The target is a protein from Alphaproteobacteria that contains a Ner winged helix-turn-helix DNA-binding domain, and the sequence used here may be just one domain of it. The site spans helices and loops, where many charged side chains lie among hydrophobic ones.

Target sequence: MPYSTTRTCNAHPEDVKAEVRKKVGSMAALARQHGVSDSVVRAALIRPQPTGNAIIAECLDVPLHAIWPEWYGEDDKRIFPKSTDKA

The binder is a 120-residue nanobody, which starts as: EVQLVESGGGLVQPGGSLRLSCAASGFTFRRYGMSWVRQAPGKGLEWIGRIRRSGITDYNPSLKSLVTISRDNSKNTLYLQMNSLRAEDTATYYCATLPELESFPIPDYWGQGTTVTVSS

The predicted pose of the binder on its target:
């Protein structure tokens, strides 16, 4: 029976890199396939970088929020940090 | 609530064709790769193939000439076209999300299956 528990924390950068490596060989190879610099995909592992994040999510064949639920909502739109305080 | 509902199964004669559908709801269908898997009576699960979110397909080499997977993201529906059916294609057919990621968990979603019987 299928069950689903959406991740609440981002996948660890090394785990994301490992999955990319299994699919295409390296982060550098992924960058070359998409015509971007290595830094675009490397930065995407540690902070929101929309171009690099999209490239990785397509590579892994899942939505952005399945990898980075802290950065992307269920609609794959960027989440900005929220404050419940009115500052 | 996540749901995958297969339909289109039934009795078909050897050599016949059949198209199965899988209606998806409750999740972002267009953003997942989708798979078809079957289980013949008394046997284990056999992977048929997948269609990526991009539309690129990959098939089990032993079934490649018999099957075509497609998707319609506007209808949240996955399809399996089967041709030249044989008695050994008798099975329950499931659609599923199978991300196949080992280093971090992403949930699977599975349908309940639709039964195809190939018999004269």
């Amino acid at each position: 029976m299928p069950y689903s528990t959406t991740r609440t924390c981002n996948a660890h950068p090394e785990d994301v890199k490992a999955e990319v490596r299994k699919k295409v060989g390296s982060m550098a190879a992924l960058a070359r396939q998409h015509g971007v610099s290595d830094s675009v995909v490397r930065a995407a592992l540690i902070r929101p970088q929309p171009t690099g994040n999209a490239i990785i999510a397509e590579c892994l064949d899942v939505p952005l929020h399945a990898i980075w639920p802290e950065w992307y909502g269920e609609d794959d739109k960027r989440i900005f940090p929220k404050s419940t305080d009115k500052a | 609530e996540v749901q995958l509902v297969e339909s289109g199964g039934g009795l078909v004669q050897p050599g016949g064709s059949l198209r199965l559908s899988c209606a998806a709801s409750g999740f972002t269908f267009r953003r997942y790769g989708m798979s078809w898997v079957r289980q013949a009576p008394g046997k284990g699960l056999e992977w048929i193939g997948r269609i990526r979110r991009s539309g690129i397909t990959d098939y089990n080499p032993s079934l490649k000439s018999l099957v075509t997977i497609s998707r319609d993201n506007s209808k949240n529906t996955l399809y399996l076209q089967m041709n030249s059916l044989r008695a050994e294609d008798t099975a329950t057919y499931y659609c599923a999300t199978l991300p196949e990621l080992e280093s971090f968990p992403i949930p699977d979603y599975w349908g309940q299956g639709t039964t195809v019987t190939v018999s004269s």

Every structure and every effect on binding described here is computed, not measured. Numbering runs sequentially along each chain, not by an antibody scheme, and residues belong to the binder unless marked as the target's. In each round a script edits the template, the best design so far, within its binding loops CDR1, CDR2 and CDR3.

Problem: What happens when CDR3 takes Leu101 to Pro, Ser103 to Arg and Ile106 to Pro together?

Solution: Predicted binding is far weaker, and the starting design remains the template. There, Leu101 rests on target Glu19 and Leu60, Ser103 hydrogen-bonds to target Glu19, and Ile106 covers target Val62 and Ala66. The variant cannot be placed reliably. Two prolines may distort the loop, or arginine may crowd it, but no single edit can be blamed.

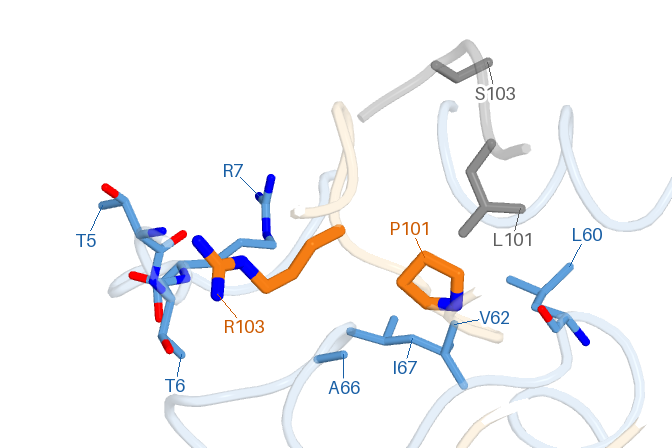
Ser103 to Arg and Leu101 to Pro are laid onto the template's pose near target Arg7, Leu60 and Val62, with old side chains gray, new ones orange and target residues blue. Each close-up shows one of several predicted models, with close polar atoms joined by dashes; the text counts only contacts that most of the models share.

Problem: How does Glu102 to Thr, in CDR3, fare?

Solution: It is expected to hurt greatly and is dropped. Glu102 forms a salt bridge with target Lys22, and its backbone hydrogen-bonds to target Glu19. No dependable pose emerges for the variant, but a short, neutral threonine cannot keep that charge pair, which plausibly explains the loss.

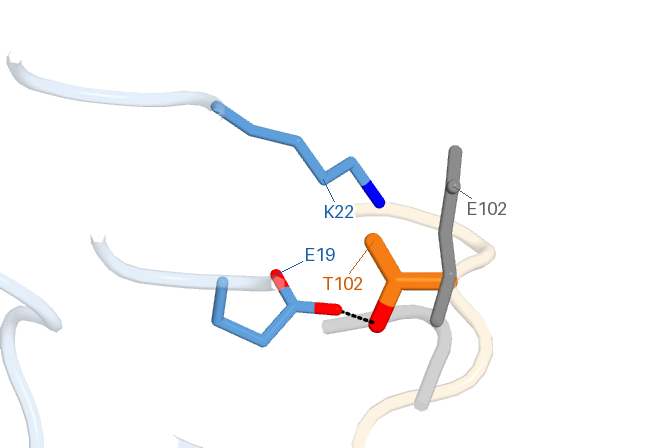
Glu102 to Thr is shown with target Glu19 and Lys22.

Problem: What does Pro107 to Glu do, further along CDR3?

Solution: This edit is predicted to diminish binding sharply, so the template stands. Pro107 lies against target Thr5, while the variant's contacts are uncertain. Proline restricts the backbone and may help shape this version of the loop.

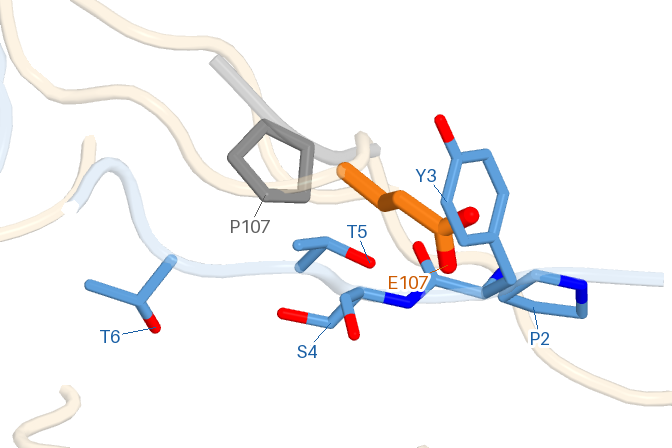
Pro107 to Glu is laid onto the template's pose beside target Tyr3, Ser4 and Thr5.

Problem: What follows from Arg31 to Tyr in CDR1, with Pro105 to Val and Ile106 to Ser in CDR3?

Solution: Predicted binding is much weaker, and none of the edits is kept. In the template, Arg31 lies on target Pro63 and pairs with target Asp76, while Pro105 only grazes target Arg7. The variant has no clear placement. Serine may cover target Val62 and Ala66 less well than the hydrophobic isoleucine, though this round cannot separate the causes.

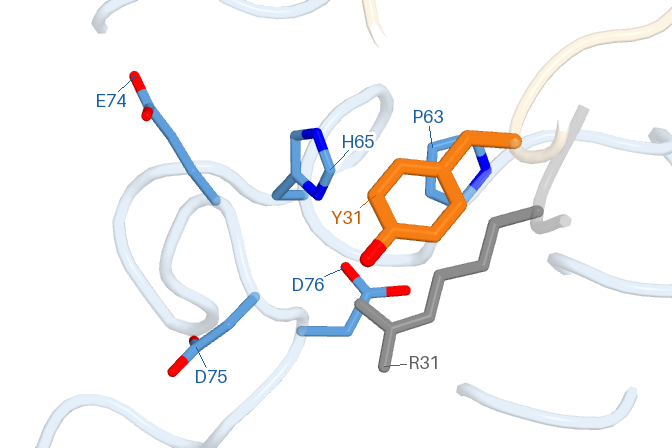
Arg31 to Tyr appears with target Pro63, His65 and Asp76.

Problem: What if Arg31 to Tyr comes with Pro105 to Tyr and Pro107 to Glu?

Solution: Predicted binding is about the same, and the template is retained. Tyr31 still meets target Pro63 and Asp76, without the salt bridge. Tyr105 makes a backbone hydrogen bond to target Arg7, and Glu107 lies against target Ser4 and Thr5. Elsewhere, the Glu100 backbone bonds to target Lys23, Ser103 bonds to target Lys22, and Phe104 reaches target Leu60. Pro107 to Glu, so costly alone, is tolerated here, perhaps because these gains offset it.

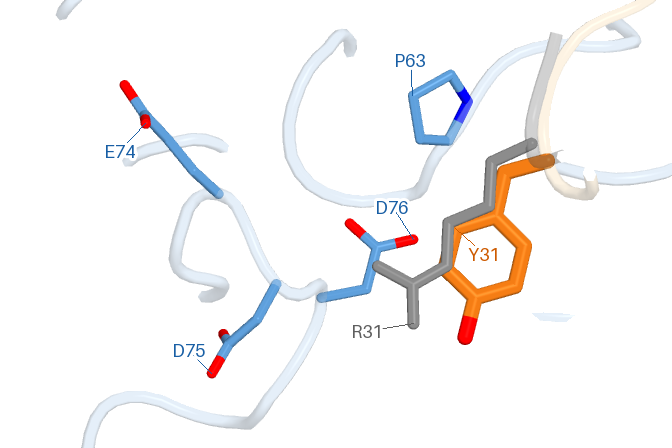
Arg31 to Tyr is drawn with target Pro63, Asp75 and Asp76.

Problem: How does Pro107 to Leu compare with the template?

Solution: It is expected to hurt severely and is discarded. Nothing reliable can be said about what replaces the contact with target Thr5. Both a charged and a hydrophobic residue now fare badly as lone edits, suggesting that proline's shape matters in this template.

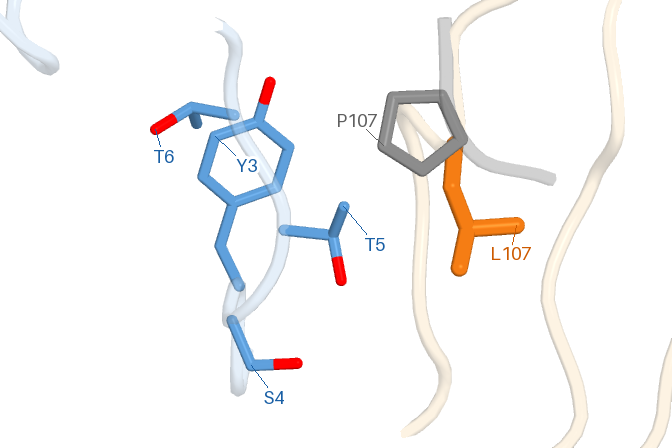
Pro107 to Leu is shown beside target Ser4, Thr5 and Thr6.

Problem: What comes of Arg31 to Phe, Arg53 to Tyr and Ile106 to Ser, one edit in each CDR?

Solution: The set is predicted to diminish binding greatly and is left behind. The template's Arg53 lies against target Asp61, bonds to it through its own backbone, and also bonds to the backbone of target Val62. The variant finds no convincing pose. It loses two positive charges near acidic residues and a hydrophobic side chain at 106, any of which could matter.

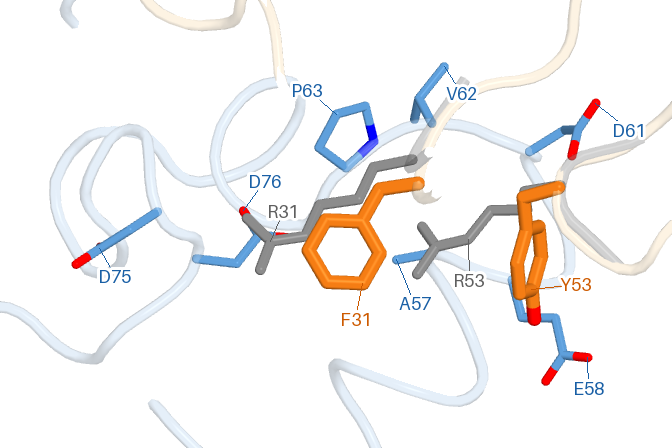
Arg53 to Tyr and Arg31 to Phe are laid onto the template's pose near target Asp61, Pro63 and Asp76.

Problem: What is the effect of Arg53 to Lys, alone in CDR2?

Solution: Predicted binding is weaker, so arginine stays. Lysine keeps the charge, yet the variant's placement is uncertain. Arginine's longer reach and broader hydrogen-bonding group may better suit target Asp61 and Val62.

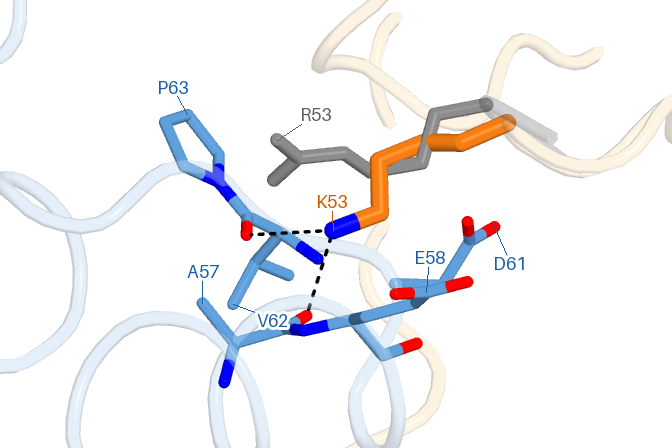
Arg53 to Lys appears with target Glu58, Asp61 and Val62.

Problem: What does Thr28 to Lys do in CDR1?

Solution: It leaves predicted binding essentially level and is not adopted. Threonine brushes target Glu74, and lysine merely brushes target Asp75, forming no salt bridge despite the acidic neighbors. Gly33 gains a backbone hydrogen bond to target Asp61, while Arg31 loses its packing against target Asp76.

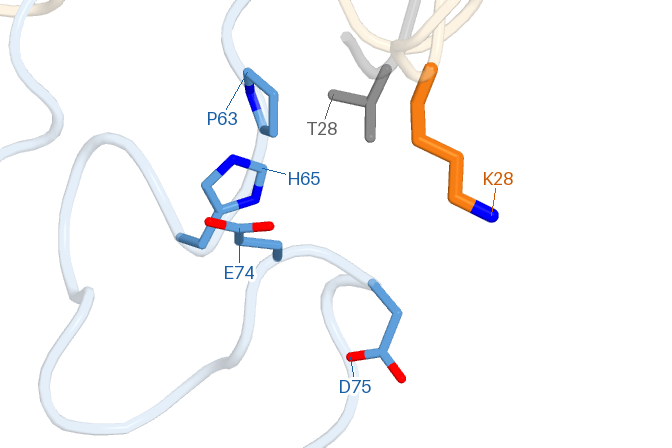
Thr28 to Lys is drawn near target Glu74 and Asp75.

Problem: How does the design respond to Asp108 to Pro, late in CDR3?

Solution: The edit is expected to hurt, and the template is unchanged. Asp108 hardly reaches target Tyr3 and the variant has no trustworthy pose, so contacts do not explain the result. A second consecutive proline might strain the loop.

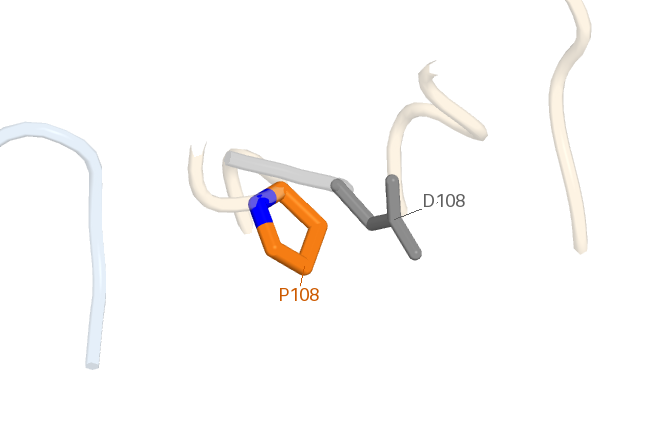
Asp108 to Pro is shown with no target residue near enough to draw.

Problem: What happens with Leu101 to His, in CDR3?

Solution: Predicted binding becomes far weaker, so leucine stays. Leu101 sits against target Glu19 and Leu60, whereas the variant cannot be positioned with confidence. A flat, polar histidine probably matches this partly hydrophobic surface poorly.

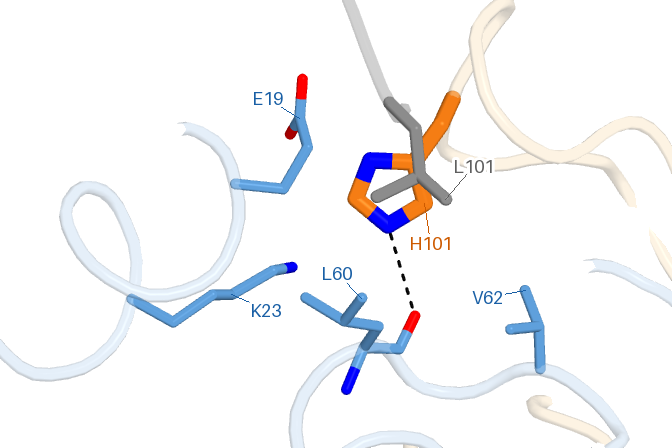
Leu101 to His appears among target Glu19, Lys23, Leu60 and Val62.

Problem: What about Gly33 to His, in CDR1?

Solution: It is predicted to diminish binding and is set aside. Gly33 comes close enough to target Asp61 for their backbones to hydrogen-bond. The variant's pose is unresolved, but a bulky ring may not fit so near the target.

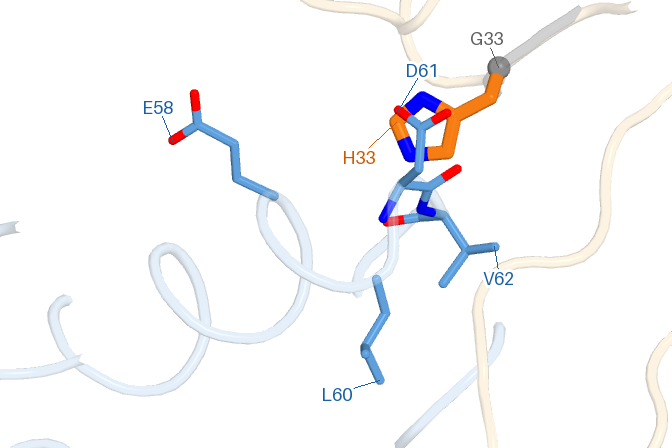
Gly33 to His is laid onto the template's pose near target Leu60, Asp61 and Val62.

Problem: How does Arg31 to Val, in CDR1, fare?

Solution: Predicted binding is far stronger, and this variant becomes the template. Valine still rests on target Pro63 and Asp76, without a salt bridge, and the binder shifts. Arg53 now pairs with target Asp76, Thr28 settles on target Asp75, and Arg30 hydrogen-bonds to that aspartate's backbone. In exchange, Gly33 loses its bond to the backbone of target Asp61, Arg53 stops packing there, and Pro99 leaves target Val62. The compact valine seems to allow a better overall fit, in which another arginine supplies the charge pair.

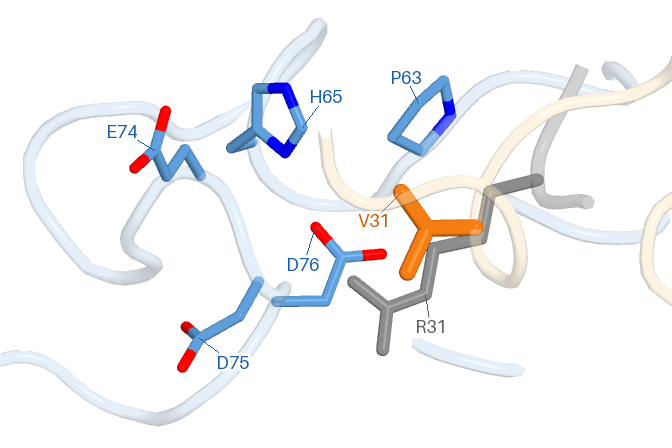
Arg31 to Val is shown with target Pro63, Asp75 and Asp76.

Problem: What does Gly33 to Ser do on this template?

Solution: It is expected to help and is carried forward. In the shifted pose glycine only skims target Asp61, whereas serine hydrogen-bonds to it, although Ser54 loses a bond to target Glu58. A small hydrogen-bond donor appears to suit this spot, where histidine, tried on the earlier template, may be too large.

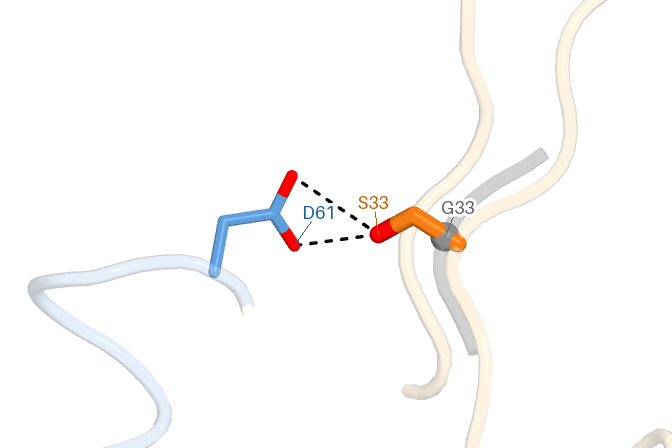
Gly33 to Ser is drawn beside target Asp61.

Problem: What results from Glu100 to Gln, Pro107 to Glu and Asp108 to Ser, all in CDR3?

Solution: Together they are predicted to boost binding, and all three enter the template. Glu100 has no lasting contact, but Gln100 makes a backbone hydrogen bond to target Lys23. Position 107 goes from grazing target Ser4, Thr5 and Thr6 to grazing only the serine, and position 108 has no stable contact before or after. Arg30 loses its bond to target Asp75. The new bond, or one less net negative charge near an acidic site, may account for the gain, but no edit is isolated.

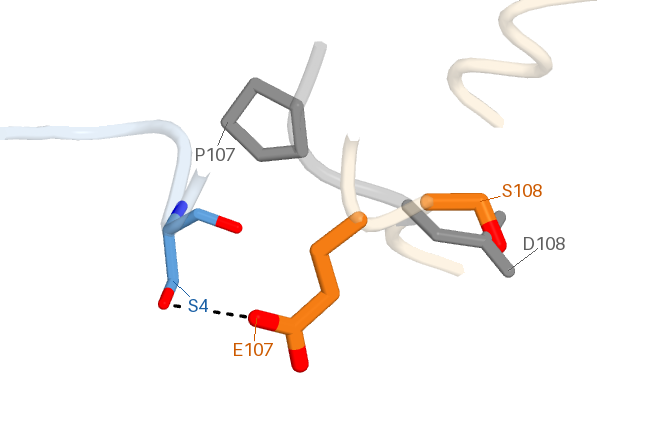
Pro107 to Glu and Asp108 to Ser appear with target Ser4, the old binder laid onto the new pose.

Problem: What is the effect of Ser103 to Asn, in CDR3?

Solution: Predicted binding hardly moves, and serine is retained. Both residues lie against target Asp15 and Glu19, bond through their backbone to that glutamate, and hydrogen-bond to target Lys22. Asparagine lacks serine's side-chain bond to target Glu19, which suggests that this bond is dispensable when the rest are kept.

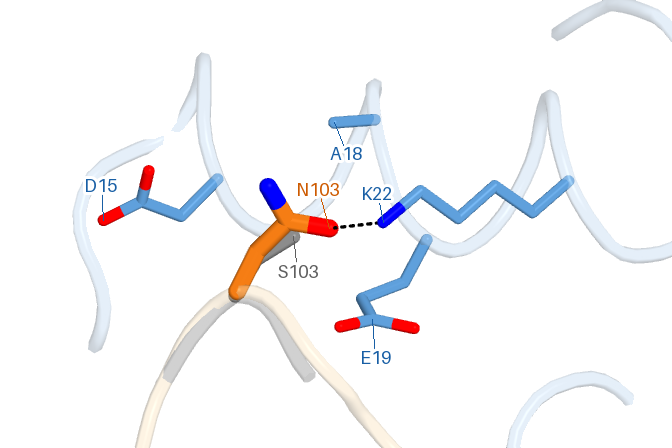
Ser103 to Asn is shown with target Asp15, Glu19 and Lys22.

Problem: What happens with Val31 to Arg, which restores the starting residue in CDR1?

Solution: It is expected to hurt greatly, so valine stays. The arginine gives up valine's contacts with target Pro63 and Asp76 and only brushes target Asp61, without recovering its original salt bridge. Thr28 comes off target Asp75, and Tyr32 loses both its packing and its hydrogen bond with target His65. The long side chain apparently unseats much of CDR1.

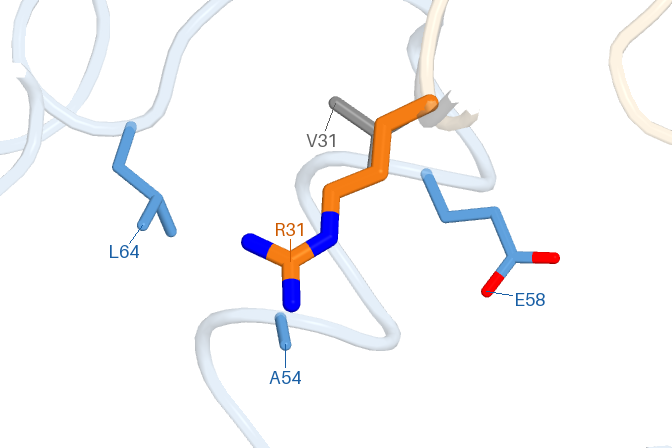
Val31 to Arg appears with target Ala54, Glu58 and Leu64, the old binder laid onto the new pose.

The best design overall carries Arg31 to Val, Gly33 to Ser, Glu100 to Gln, Pro107 to Glu and Asp108 to Ser. Its predicted binding is far stronger than the starting design's, and its interface is modelled with confidence.

Final sequence: EVQLVESGGGLVQPGGSLRLSCAASGFTFRVYSMSWVRQAPGKGLEWIGRIRRSGITDYNPSLKSLVTISRDNSKNTLYLQMNSLRAEDTATYYCATLPQLESFPIESYWGQGTTVTVSS

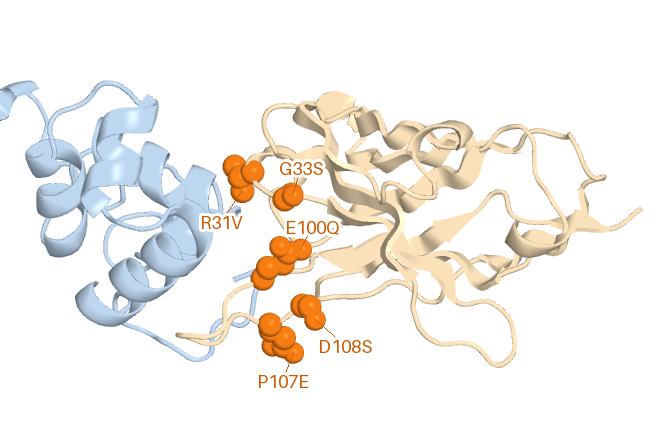
The whole final complex shows the target in pale blue and the binder in pale orange, with side chains that differ from the start as orange spheres.

In CDR1, the predictions favor a compact hydrophobic residue at 31 against target Pro63 and Asp76, and a small hydrogen-bond donor at 33 for target Asp61. Between them, Tyr32 engages target Pro63 and His65. CDR2 meets the acidic surface with arginines: Arg50 and Arg52 pair with target Asp61, and Arg53 with target Asp76.

In CDR3, they favor aliphatic side chains at 101 and 106 over target Leu60, Val62 and Ala66, an acid at 102 for target Lys22, and a small polar residue at 103. Phe104 fills a broad patch that includes target Ala11, Val16 and Ile67. Positions 32, 50, 52 and 104 are never edited, so their roles rest on modelled contacts, and 106 changes only alongside other edits.

The predictions disfavor arginine at 31, histidine at 33 or 101, lysine at 53, threonine at 102 and proline at 108. Replacing Pro107 is expected to hurt as a lone edit to the starting design, yet glutamate is accommodated there when nearby residues also change, so that position is best judged with the rest of its loop.